Scientist: The surface this antibody Fv covers is a patch of strands, loops and a short helix on a bacterial DUF427 domain-containing protein.

The target sequence is: MKPSTGNPAPGYRKHPGHRIEAKPAKERVRVTFNGEVIADSREAIKLEESGHPAVYYLPRKDVKMDRLIRSSHRTHCPFKGDAAYFSLMNGPDNAVWTYEQPYDEMSVIKDRLAFYPGKVDSIFAARE

The starting heavy chain (HC) and light chain (LC) are: VH: EVQLVQSGAEVKKPGESLKISCKGSGYTFTDYGIGWVRQMPGKGLEWMGIIYPKGGKARYSPSFQGQVTISADKSITTAYLQWSSLKASDTAMYYCARVEMKGDSHIFDLWGQGTLVTVSS VL: DIVMTQTPLSSPVTLGQPASISCRSSQSLVQADGKNQLSWLQQRPGQPPRLLIYEASKRASGVPDRFSGSGAGTDFTLKISRVEAEDVGVYYCMQTWALPFTFGGGTKVEIK

Predicted complex (target, then binder):
């Protein structure tokens, strides 16, 4: 057997019908906190997953990274991998998550940032 | 001159309150964080927490959460470390440090002279 | 919490000879931008800490070029190419990759 070079998601063995679509978003996405736009992207990935609201994953170049501080909080998804977290420096803990080593199926969201809607002022998504 | 100047040494008894200060000068105070570090006698350095004076929110090491209060007054470019009830085990040198946020990096680039706090019955 | 382990605990050195201090973290300190969130501090006897190296290898302003930092991921080294009398003190590594920030236990450099 040849050595594997991939990192496939194990969750599909138990749940082969679980569906995740991750595509370039058509919308411009802006995130505000304390009256400031802390992220503004035309290059978001819109992720749609069975049983969950859509989530936008933004490239770090479009995010004010100096408003964030990394925490030691970690979570695991059997379809995406291990999530790392950032807190808003002047706001809520663990308001932002990212997959820095995602499974192969989620490589499109690698290193991108997603925001919890309840931990920021707003996440605006609108077509231009 | 760019500097952090801390308040003077304190001798206290257990149960007393204390607020020590760290005044930044020669730079834009709100562009940086202020971290607090404890050094117990003969021991190494322990990070206690950090405040970002622009927003006024403090973040604490789990070991110090609920044990101290970190605050700042932007109008006089001063950060504070405060105890409501000192213990003998709080006897230590306390340093403040300026923290530059450079992209993802947090760089403790400037240190105060230290404040010695002695708590004894 | 990220554990920072320094070796040796004490490094007696003859004047003019090199010193080398190791720091190991319990997990990788590299961020997505490729930078390692590891600093080296010097604390001379009776003095506050002083920044020597940031981002694993960059010297802070005013730090002599006899000080150099290297390493990546979990393994880092501070070197003093030729130890001078003023280099006596305790050296700490510090990770700023994630809260809570943590220090190594320190390495005492002394002249023998």
């Amino acid at each position: 057997m040849k050595p594997s070079t991939g990192n496939p998601a194990p969750g599909y063995r138990k749940h082969p019908g679980h569906r995740i679509e991750a595509k370039p978003a058509k919308e411009r996405v802006r995130v505000t906190f304390n009256g400031e736009v802390i992220a503004d992207s035309r290059e978001a990935i819109k992720l749609e997953e069975s049983g969950h609201p859509a989530v936008y994953y933004l490239p770090r170049k479009d995010v004010k990274m100096d408003r964030l501080i990394r925490s030691s909080h970690r979570t695991h998804c059997p379809f995406k991998g291990d999530a790392a977290y950032f807190s808003l420096m002047n706001g809520p803990d663990n308001a932002v998550w990212t997959y820095e080593q995602p499974y192969d199926e989620m490589s499109v969201i690698k290193d991108r940032l997603a925001f919890y809607p309840g931990k920021v002022d707003s996440i605006f998504a609108a077509r231009e | 001159e760019v500097q952090l100047v801390q308040s003077g040494a304190e001798v206290k008894k257990p149960g007393e309150s204390l607020k020590i200060s760290c005044k930044g000068s020669g730079y834009t105070f709100t562009d940086y964080g202020i971290g607090w570090v404890r050094q117990m006698p003969g021991k190494g350095l322990e990070w206690m927490g950090i405040i970002y004076p622009k927003g006024g929110k403090a973040r604490y090491s789990p070991s110090f959460q609920g044990q101290v209060t970190i605050s700042a007054d932007k109008s006089i470019t001063t950060a504070y470390l405060q105890w409501s009830s000192l213990k003998a085990s709080d006897t230590a040198m306390y340093y403040c440090a300026r923290v530059e946020m450079k992209g993802d990096s947090h760089i403790f680039d400037l240190w105060g002279q230290g404040t010695l706090v002695t708590v004894s019955s | 919490d990220i554990v920072m382990t320094q070796t040796p605990l004490s490094s007696p050195v003859t004047l003019g000879q090199p010193a080398s201090i190791s720091c190991r973290s319990s997990q990788s300190l590299v961020q997505a931008d490729g930078k390692n969130q590891l600093s080296w501090l010097q604390q001379r006897p009776g003095q506050p800490p002083r920044l020597l190296i940031y981002e694993a290898s960059k010297r802070a302003s005013g730090v002599p070029d006899r000080f150099s930092g290297s390493g990546a991921g979990t393994d880092f080294t501070l070197k003093i190419s030729r130890v001078e009398a003023e280099d006596v003190g305790v050296y700490y590594c510090m990770q700023t990759w994630a809260l809570p920030f943590t220090f190594g236990g320190g390495t005492k450099v002394e002249i023998k």

How do they meet?

Colleague: The antibody loops gather around the target's hydrophobic I69 and M89 and reach its polar R70, N90 and D93. Every structure and binding effect here is computed, not measured. Numbering runs sequentially along each chain, and residues without HC or LC belong to the target. Each round compares a mutation with the template, the best design so far.

Scientist: HC K57Y would impair recognition of the target. True?

Colleague: True, predicted recognition is impaired. This CDR-H2 lysine lies against N90 and makes a backbone hydrogen bond to it. With tyrosine, the complex cannot be modelled reliably. A rigid ring may fit this loop less well than a flexible chain.

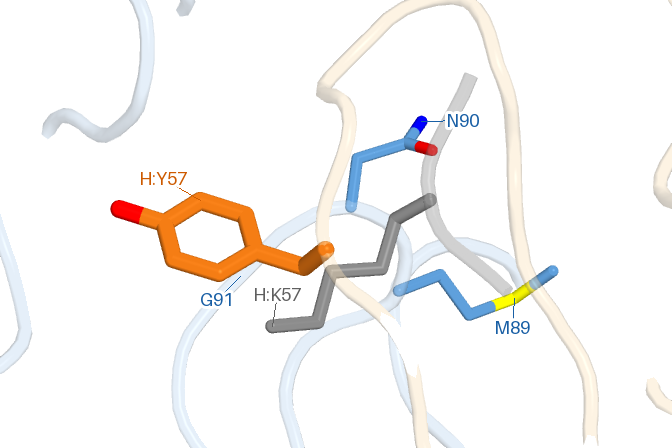
HC K57Y, with the old side chain in gray, the new one in orange, and target M89, N90 and G91 in blue. Here and below, any dashes link polar atoms that lie close in one sampled model; the text follows the consensus of the predictions, so the two can differ.

Scientist: Does HC R59L give the target a stronger partner?

Colleague: No, a weaker one is predicted. This CDR-H2 arginine forms a salt bridge with D93 and hydrogen bonds to the backbone of L88 and G91. A leucine side chain can do neither, which probably explains the loss, though the variant's placement is uncertain.

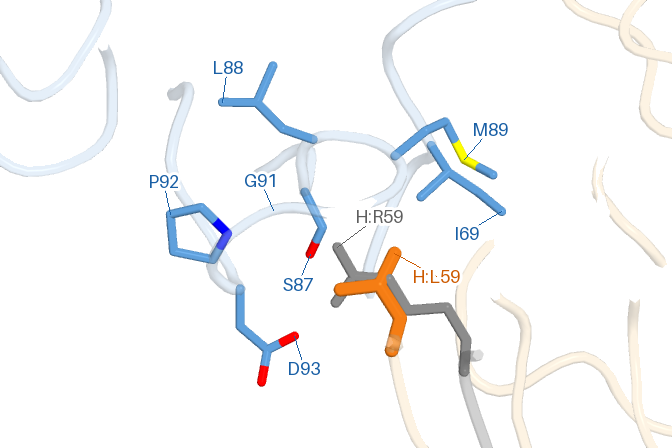
HC R59L with target L88, G91 and D93.

Scientist: Does HC G103I show enhanced affinity over the template?

Colleague: No, predicted affinity is diminished. The glycine, in CDR-H3, only grazes M65 and D66 on the target's helix. The isoleucine variant yields no dependable structure. There may be too little room for a branched side chain, or the loop may need glycine's freedom to bend.

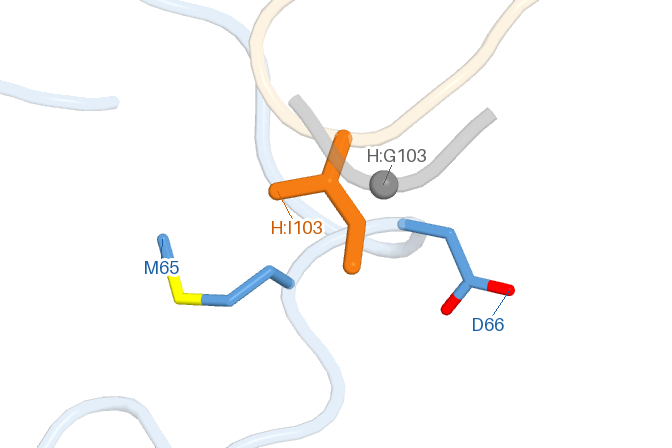
HC G103I with target M65 and D66.

Scientist: What is the net effect of HC R59Y on binding?

Colleague: A net loss in predicted binding, with no trustworthy model of the new contacts. Tyrosine can donate a hydrogen bond, but like leucine it lacks the positive charge and forked polar tip that seem to let arginine engage D93 and the target backbone together.

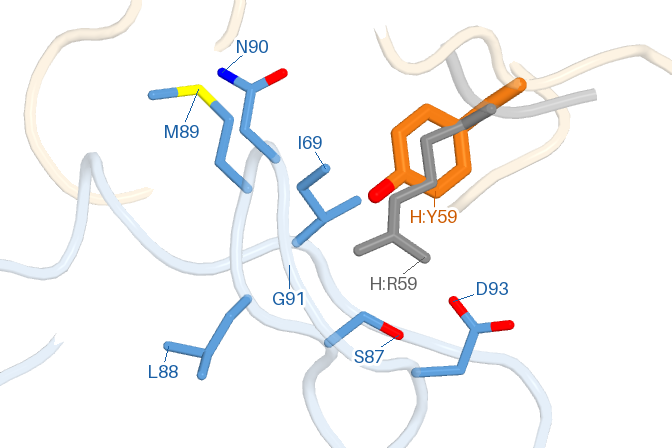
HC R59Y with target L88, M89, G91 and D93.

Scientist: Is the effect of HC Y52F on affinity positive, negative or null?

Colleague: Positive in the prediction, so HC Y52F enters the template. Either ring rests on M89 from CDR-H2, and shedding the hydroxyl may suit that hydrophobic neighbour. Elsewhere, LC W97 picks up a backbone hydrogen bond to R70, so a small shift in how the antibody sits could also contribute.

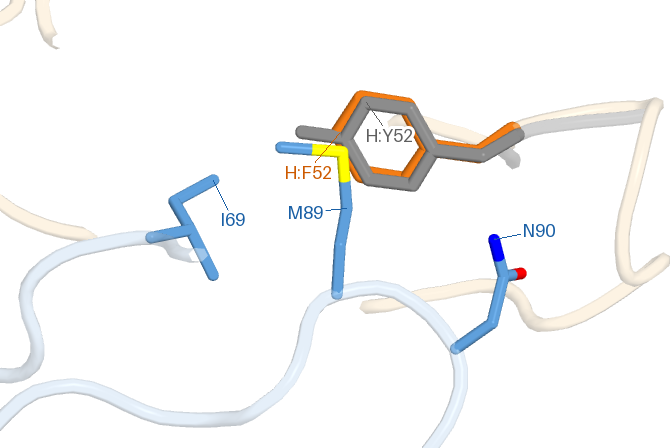
HC Y52F with target I69, M89 and N90.

Scientist: Is binding lost with LC L99V?

Colleague: No, predicted binding is preserved, and the template keeps leucine. At this CDR-L3 position, both residues press against I69 and form a backbone-to-backbone hydrogen bond with R70. The shorter hydrophobic side chain appears to do the same job.

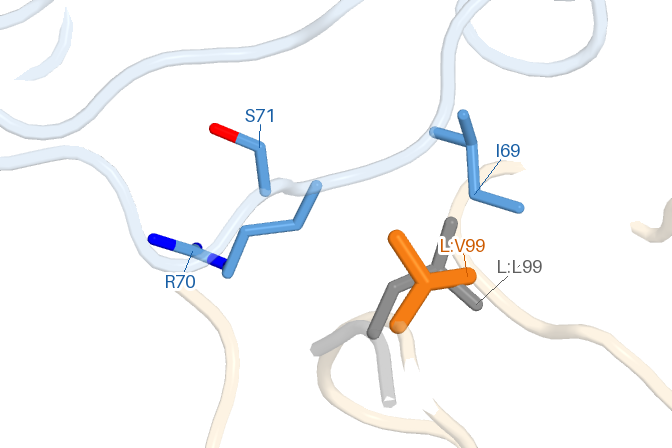
LC L99V with target I69, R70 and S71.

Scientist: LC L99N would impair recognition. True?

Colleague: True, and the predicted impairment is severe. Asparagine is close to leucine in size, but it would set a polar amide against I69. Its actual placement is unresolved, yet given that valine is tolerated, hydrophobic character seems to matter more here than exact shape.

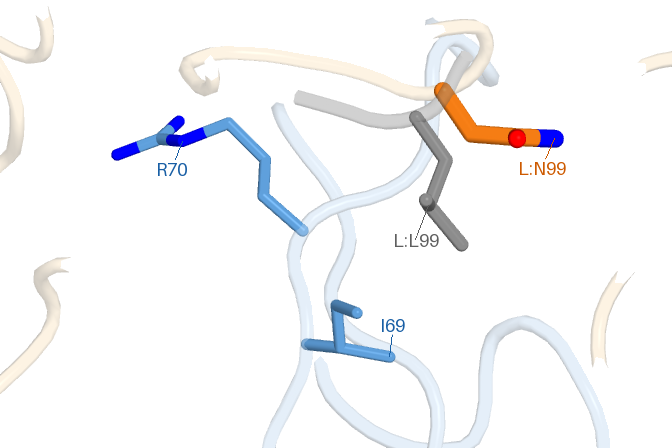
LC L99N, laid onto the template's pose, with target I69 and R70.

Scientist: Could you check whether LC A32I gives the target a stronger partner?

Colleague: It gives a far weaker one, by the prediction. This CDR-L1 alanine nestles against R60 and D111. The variant cannot be positioned with confidence, but a bulky hydrocarbon plausibly crowds two charged residues where a methyl group fits.

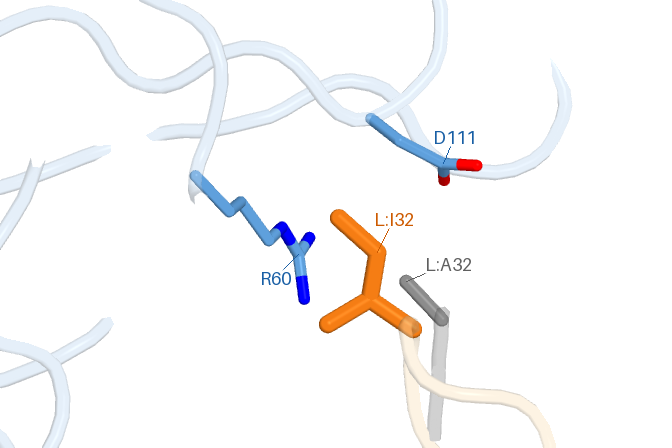
LC A32I, superimposed on the template's pose, with target R60 and D111.

Scientist: Does HC D104E show enhanced affinity?

Colleague: Yes, computed affinity is greatly enhanced, and the mutation joins HC Y52F in the template. The CDR-H3 aspartate scarcely reaches R60 and M65. Glutamate forms a salt bridge with R60 and lies along M65. Since the charge is unchanged, the reach of one extra methylene is the likely cause.

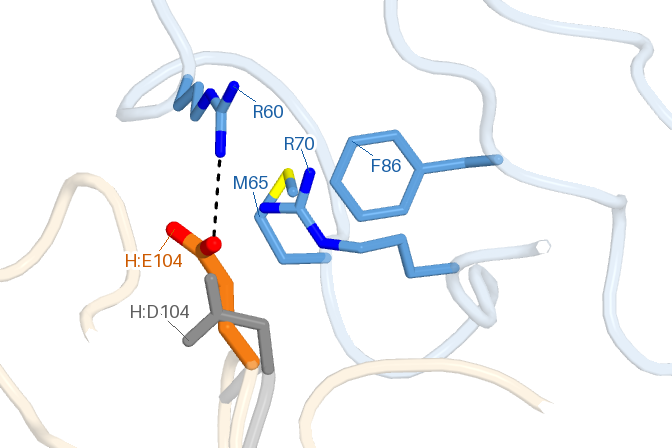
HC D104E with target R60, M65, R70 and F86.

Scientist: What is the net effect when the template takes HC G103A?

Colleague: A net loss in modelled binding. Alanine brushes M65 and D66 as lightly as glycine does, while HC F52 loses its contact with I69 and LC W97 its backbone hydrogen bond to R70. With both isoleucine and a mere methyl costly, glycine may permit a loop shape that seats the rest of the interface.

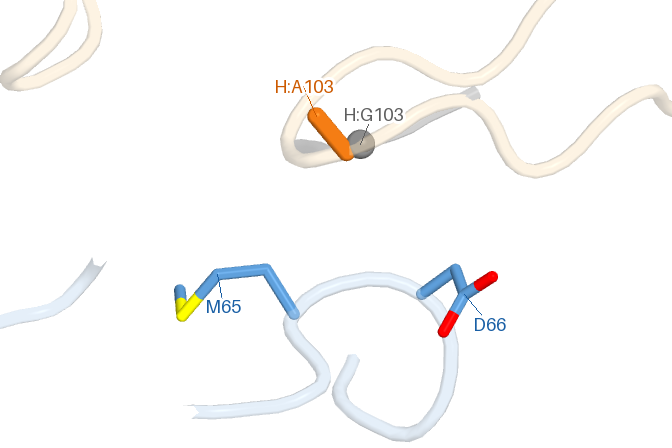
HC G103A with target M65 and D66.

Scientist: Is the effect of HC K54S positive, negative or null?

Colleague: Null for predicted affinity, so lysine stays. In this template the CDR-H2 lysine only skims N90. Serine makes a hydrogen bond to N90, but neighbouring HC G55 loses its backbone hydrogen bond to the same residue. The two changes may simply cancel.

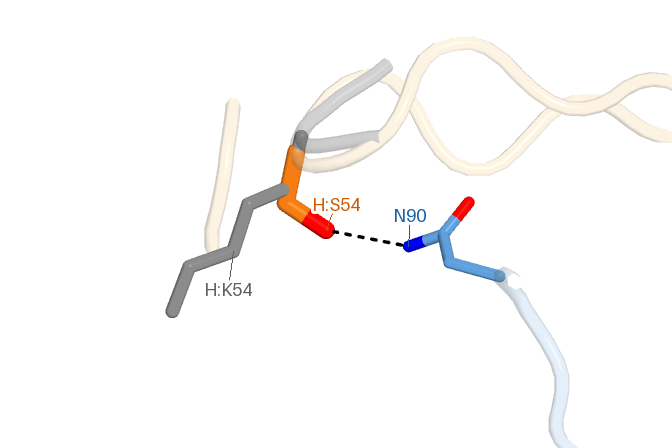
HC K54S with target N90.

Scientist: Is binding lost with HC E104Q?

Colleague: Yes, predicted binding declines. Glutamine keeps the contact with M65 and still reaches R60, but a neutral hydrogen bond replaces the salt bridge. The side chains are nearly the same shape, which suggests that the negative charge matters as well as the length.

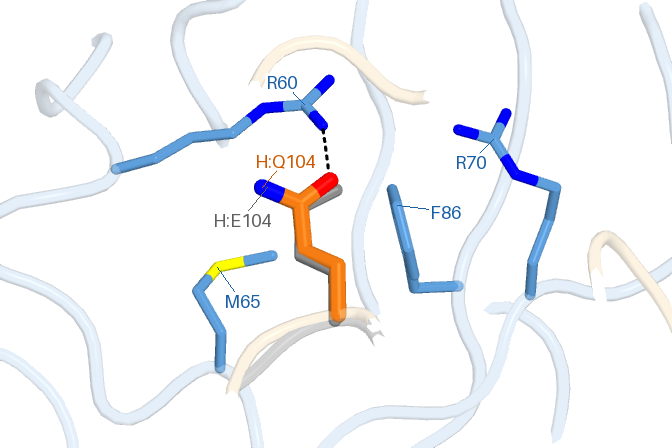
HC E104Q with target R60, M65, R70 and F86.

Scientist: LC W97F would impair recognition. True?

Colleague: Not true; recognition is predicted to improve, and the template takes the mutation. The CDR-L3 tryptophan leans on R70 and has a backbone hydrogen bond to it. Phenylalanine keeps the packing without that bond, so the contacts don't explain the gain. The smaller ring may just fit more easily.

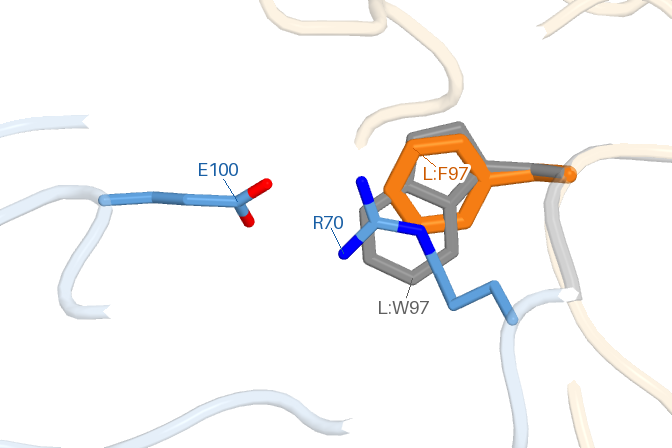
LC W97F with target R70 and E100.

Scientist: Does HC K54L give the target a stronger partner?

Colleague: No, an equivalent one is predicted, and the template is unchanged. The lysine now sits near R67, another positive charge. Leucine removes that pairing and makes only glancing contact with N90, while HC K57 stops packing against N90. Any relief from repulsion seems either small or offset.

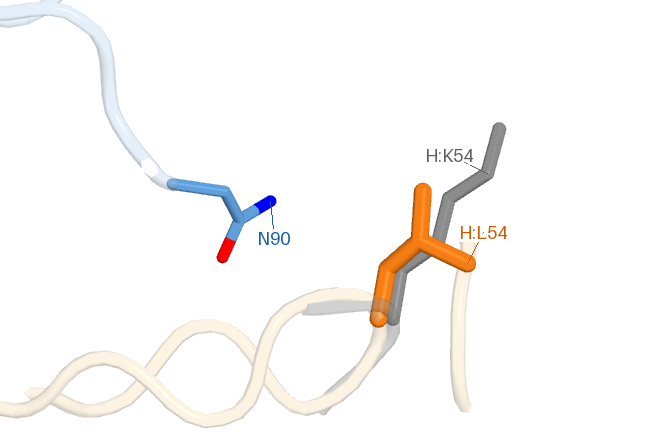
HC K54L with target N90.

Scientist: Does HC G55Y show enhanced affinity over the template?

Colleague: No, modelled affinity is diminished. This CDR-H2 glycine hardly meets N90, whereas tyrosine lies against both R67 and N90 and hydrogen bonds to R67. Those added contacts don't account for a loss. The cost may be strain in a turn that prefers glycine.

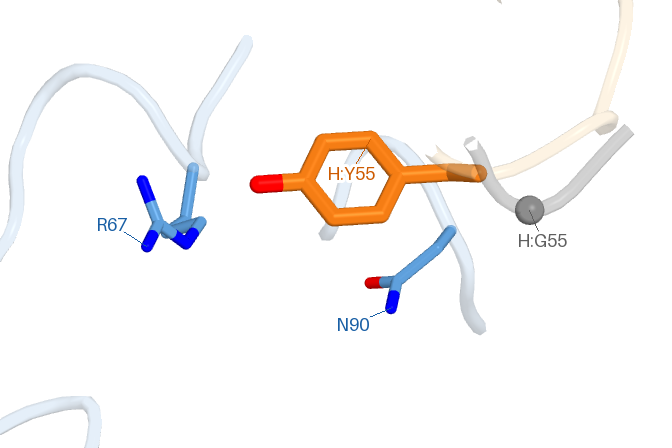
HC G55Y with target R67 and N90.

Scientist: What is the net effect of HC G55T?

Colleague: A net loss in predicted binding. Threonine turns glycine's faint contact with N90 into packing and a hydrogen bond. However, HC F52 comes away from I69, and HC K54 is no longer near R67. As with tyrosine, a side chain here may disturb the loop by more than its contacts repay.

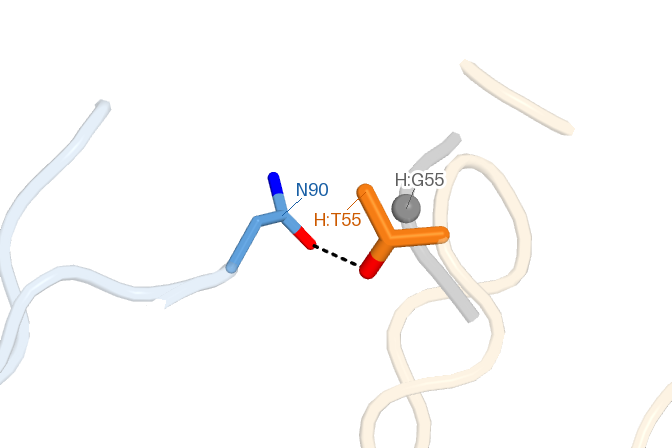
HC G55T with target N90.

Scientist: Is the effect of HC E104R on affinity positive, negative or null?

Colleague: Strongly negative in the prediction. Glutamate pairs with R60 and rests on M65, and no reliable arrangement emerges for arginine. It would bring a positive charge up to R60, probably turning attraction into repulsion, which fits a larger loss than with neutral glutamine.

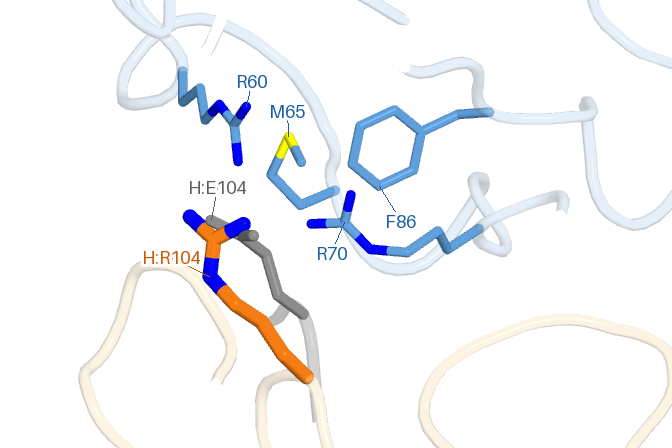
HC E104R with target R60, M65, R70 and F86.

Scientist: Which design comes out best overall?

Colleague: The one carrying HC Y52F + HC D104E + LC W97F. It is predicted to bind far better than the start, and its interface is modelled with confidence.

Its sequence is: VH: EVQLVQSGAEVKKPGESLKISCKGSGYTFTDYGIGWVRQMPGKGLEWMGIIFPKGGKARYSPSFQGQVTISADKSITTAYLQWSSLKASDTAMYYCARVEMKGESHIFDLWGQGTLVTVSS VL: DIVMTQTPLSSPVTLGQPASISCRSSQSLVQADGKNQLSWLQQRPGQPPRLLIYEASKRASGVPDRFSGSGAGTDFTLKISRVEAEDVGVYYCMQTFALPFTFGGGTKVEIK

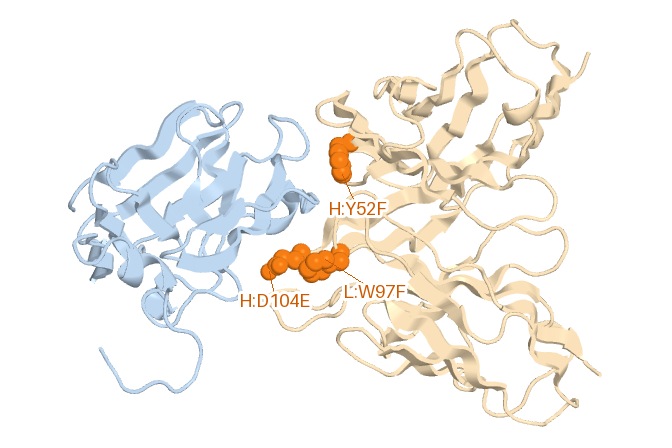
The whole final complex, with the target in pale blue, the antibody in pale orange, and the side chains that differ from the start as orange spheres.

Scientist: So what does this target want from a binder?

Colleague: The predictions favor a hydrophobic centre flanked by matched charges. Phenylalanine at HC 52 covers I69 and M89, and leucine or valine at LC 99 covers I69 while its backbone bonds to R70. Against R70, phenylalanine is preferred to tryptophan at LC 97. HC M101 on M89, HC H106 on I69, and LC Q31 and LC A98 on R70 complete the patch, though no round tests them.

Around that centre, they favor glutamate at HC 104, with both the length and the charge to pair with R60, and arginine at HC 59 for D93 and the nearby backbone. Lysine suits HC 57 better than tyrosine, while HC 54 accepts lysine, serine or leucine about equally.

They disfavor a polar amide at LC 99, bulk at LC 32, an uncharged residue at HC 59, and a neutral or especially a positive one at HC 104. They also favor keeping the glycines at HC 55 and HC 103, even where a larger residue would touch more of the target.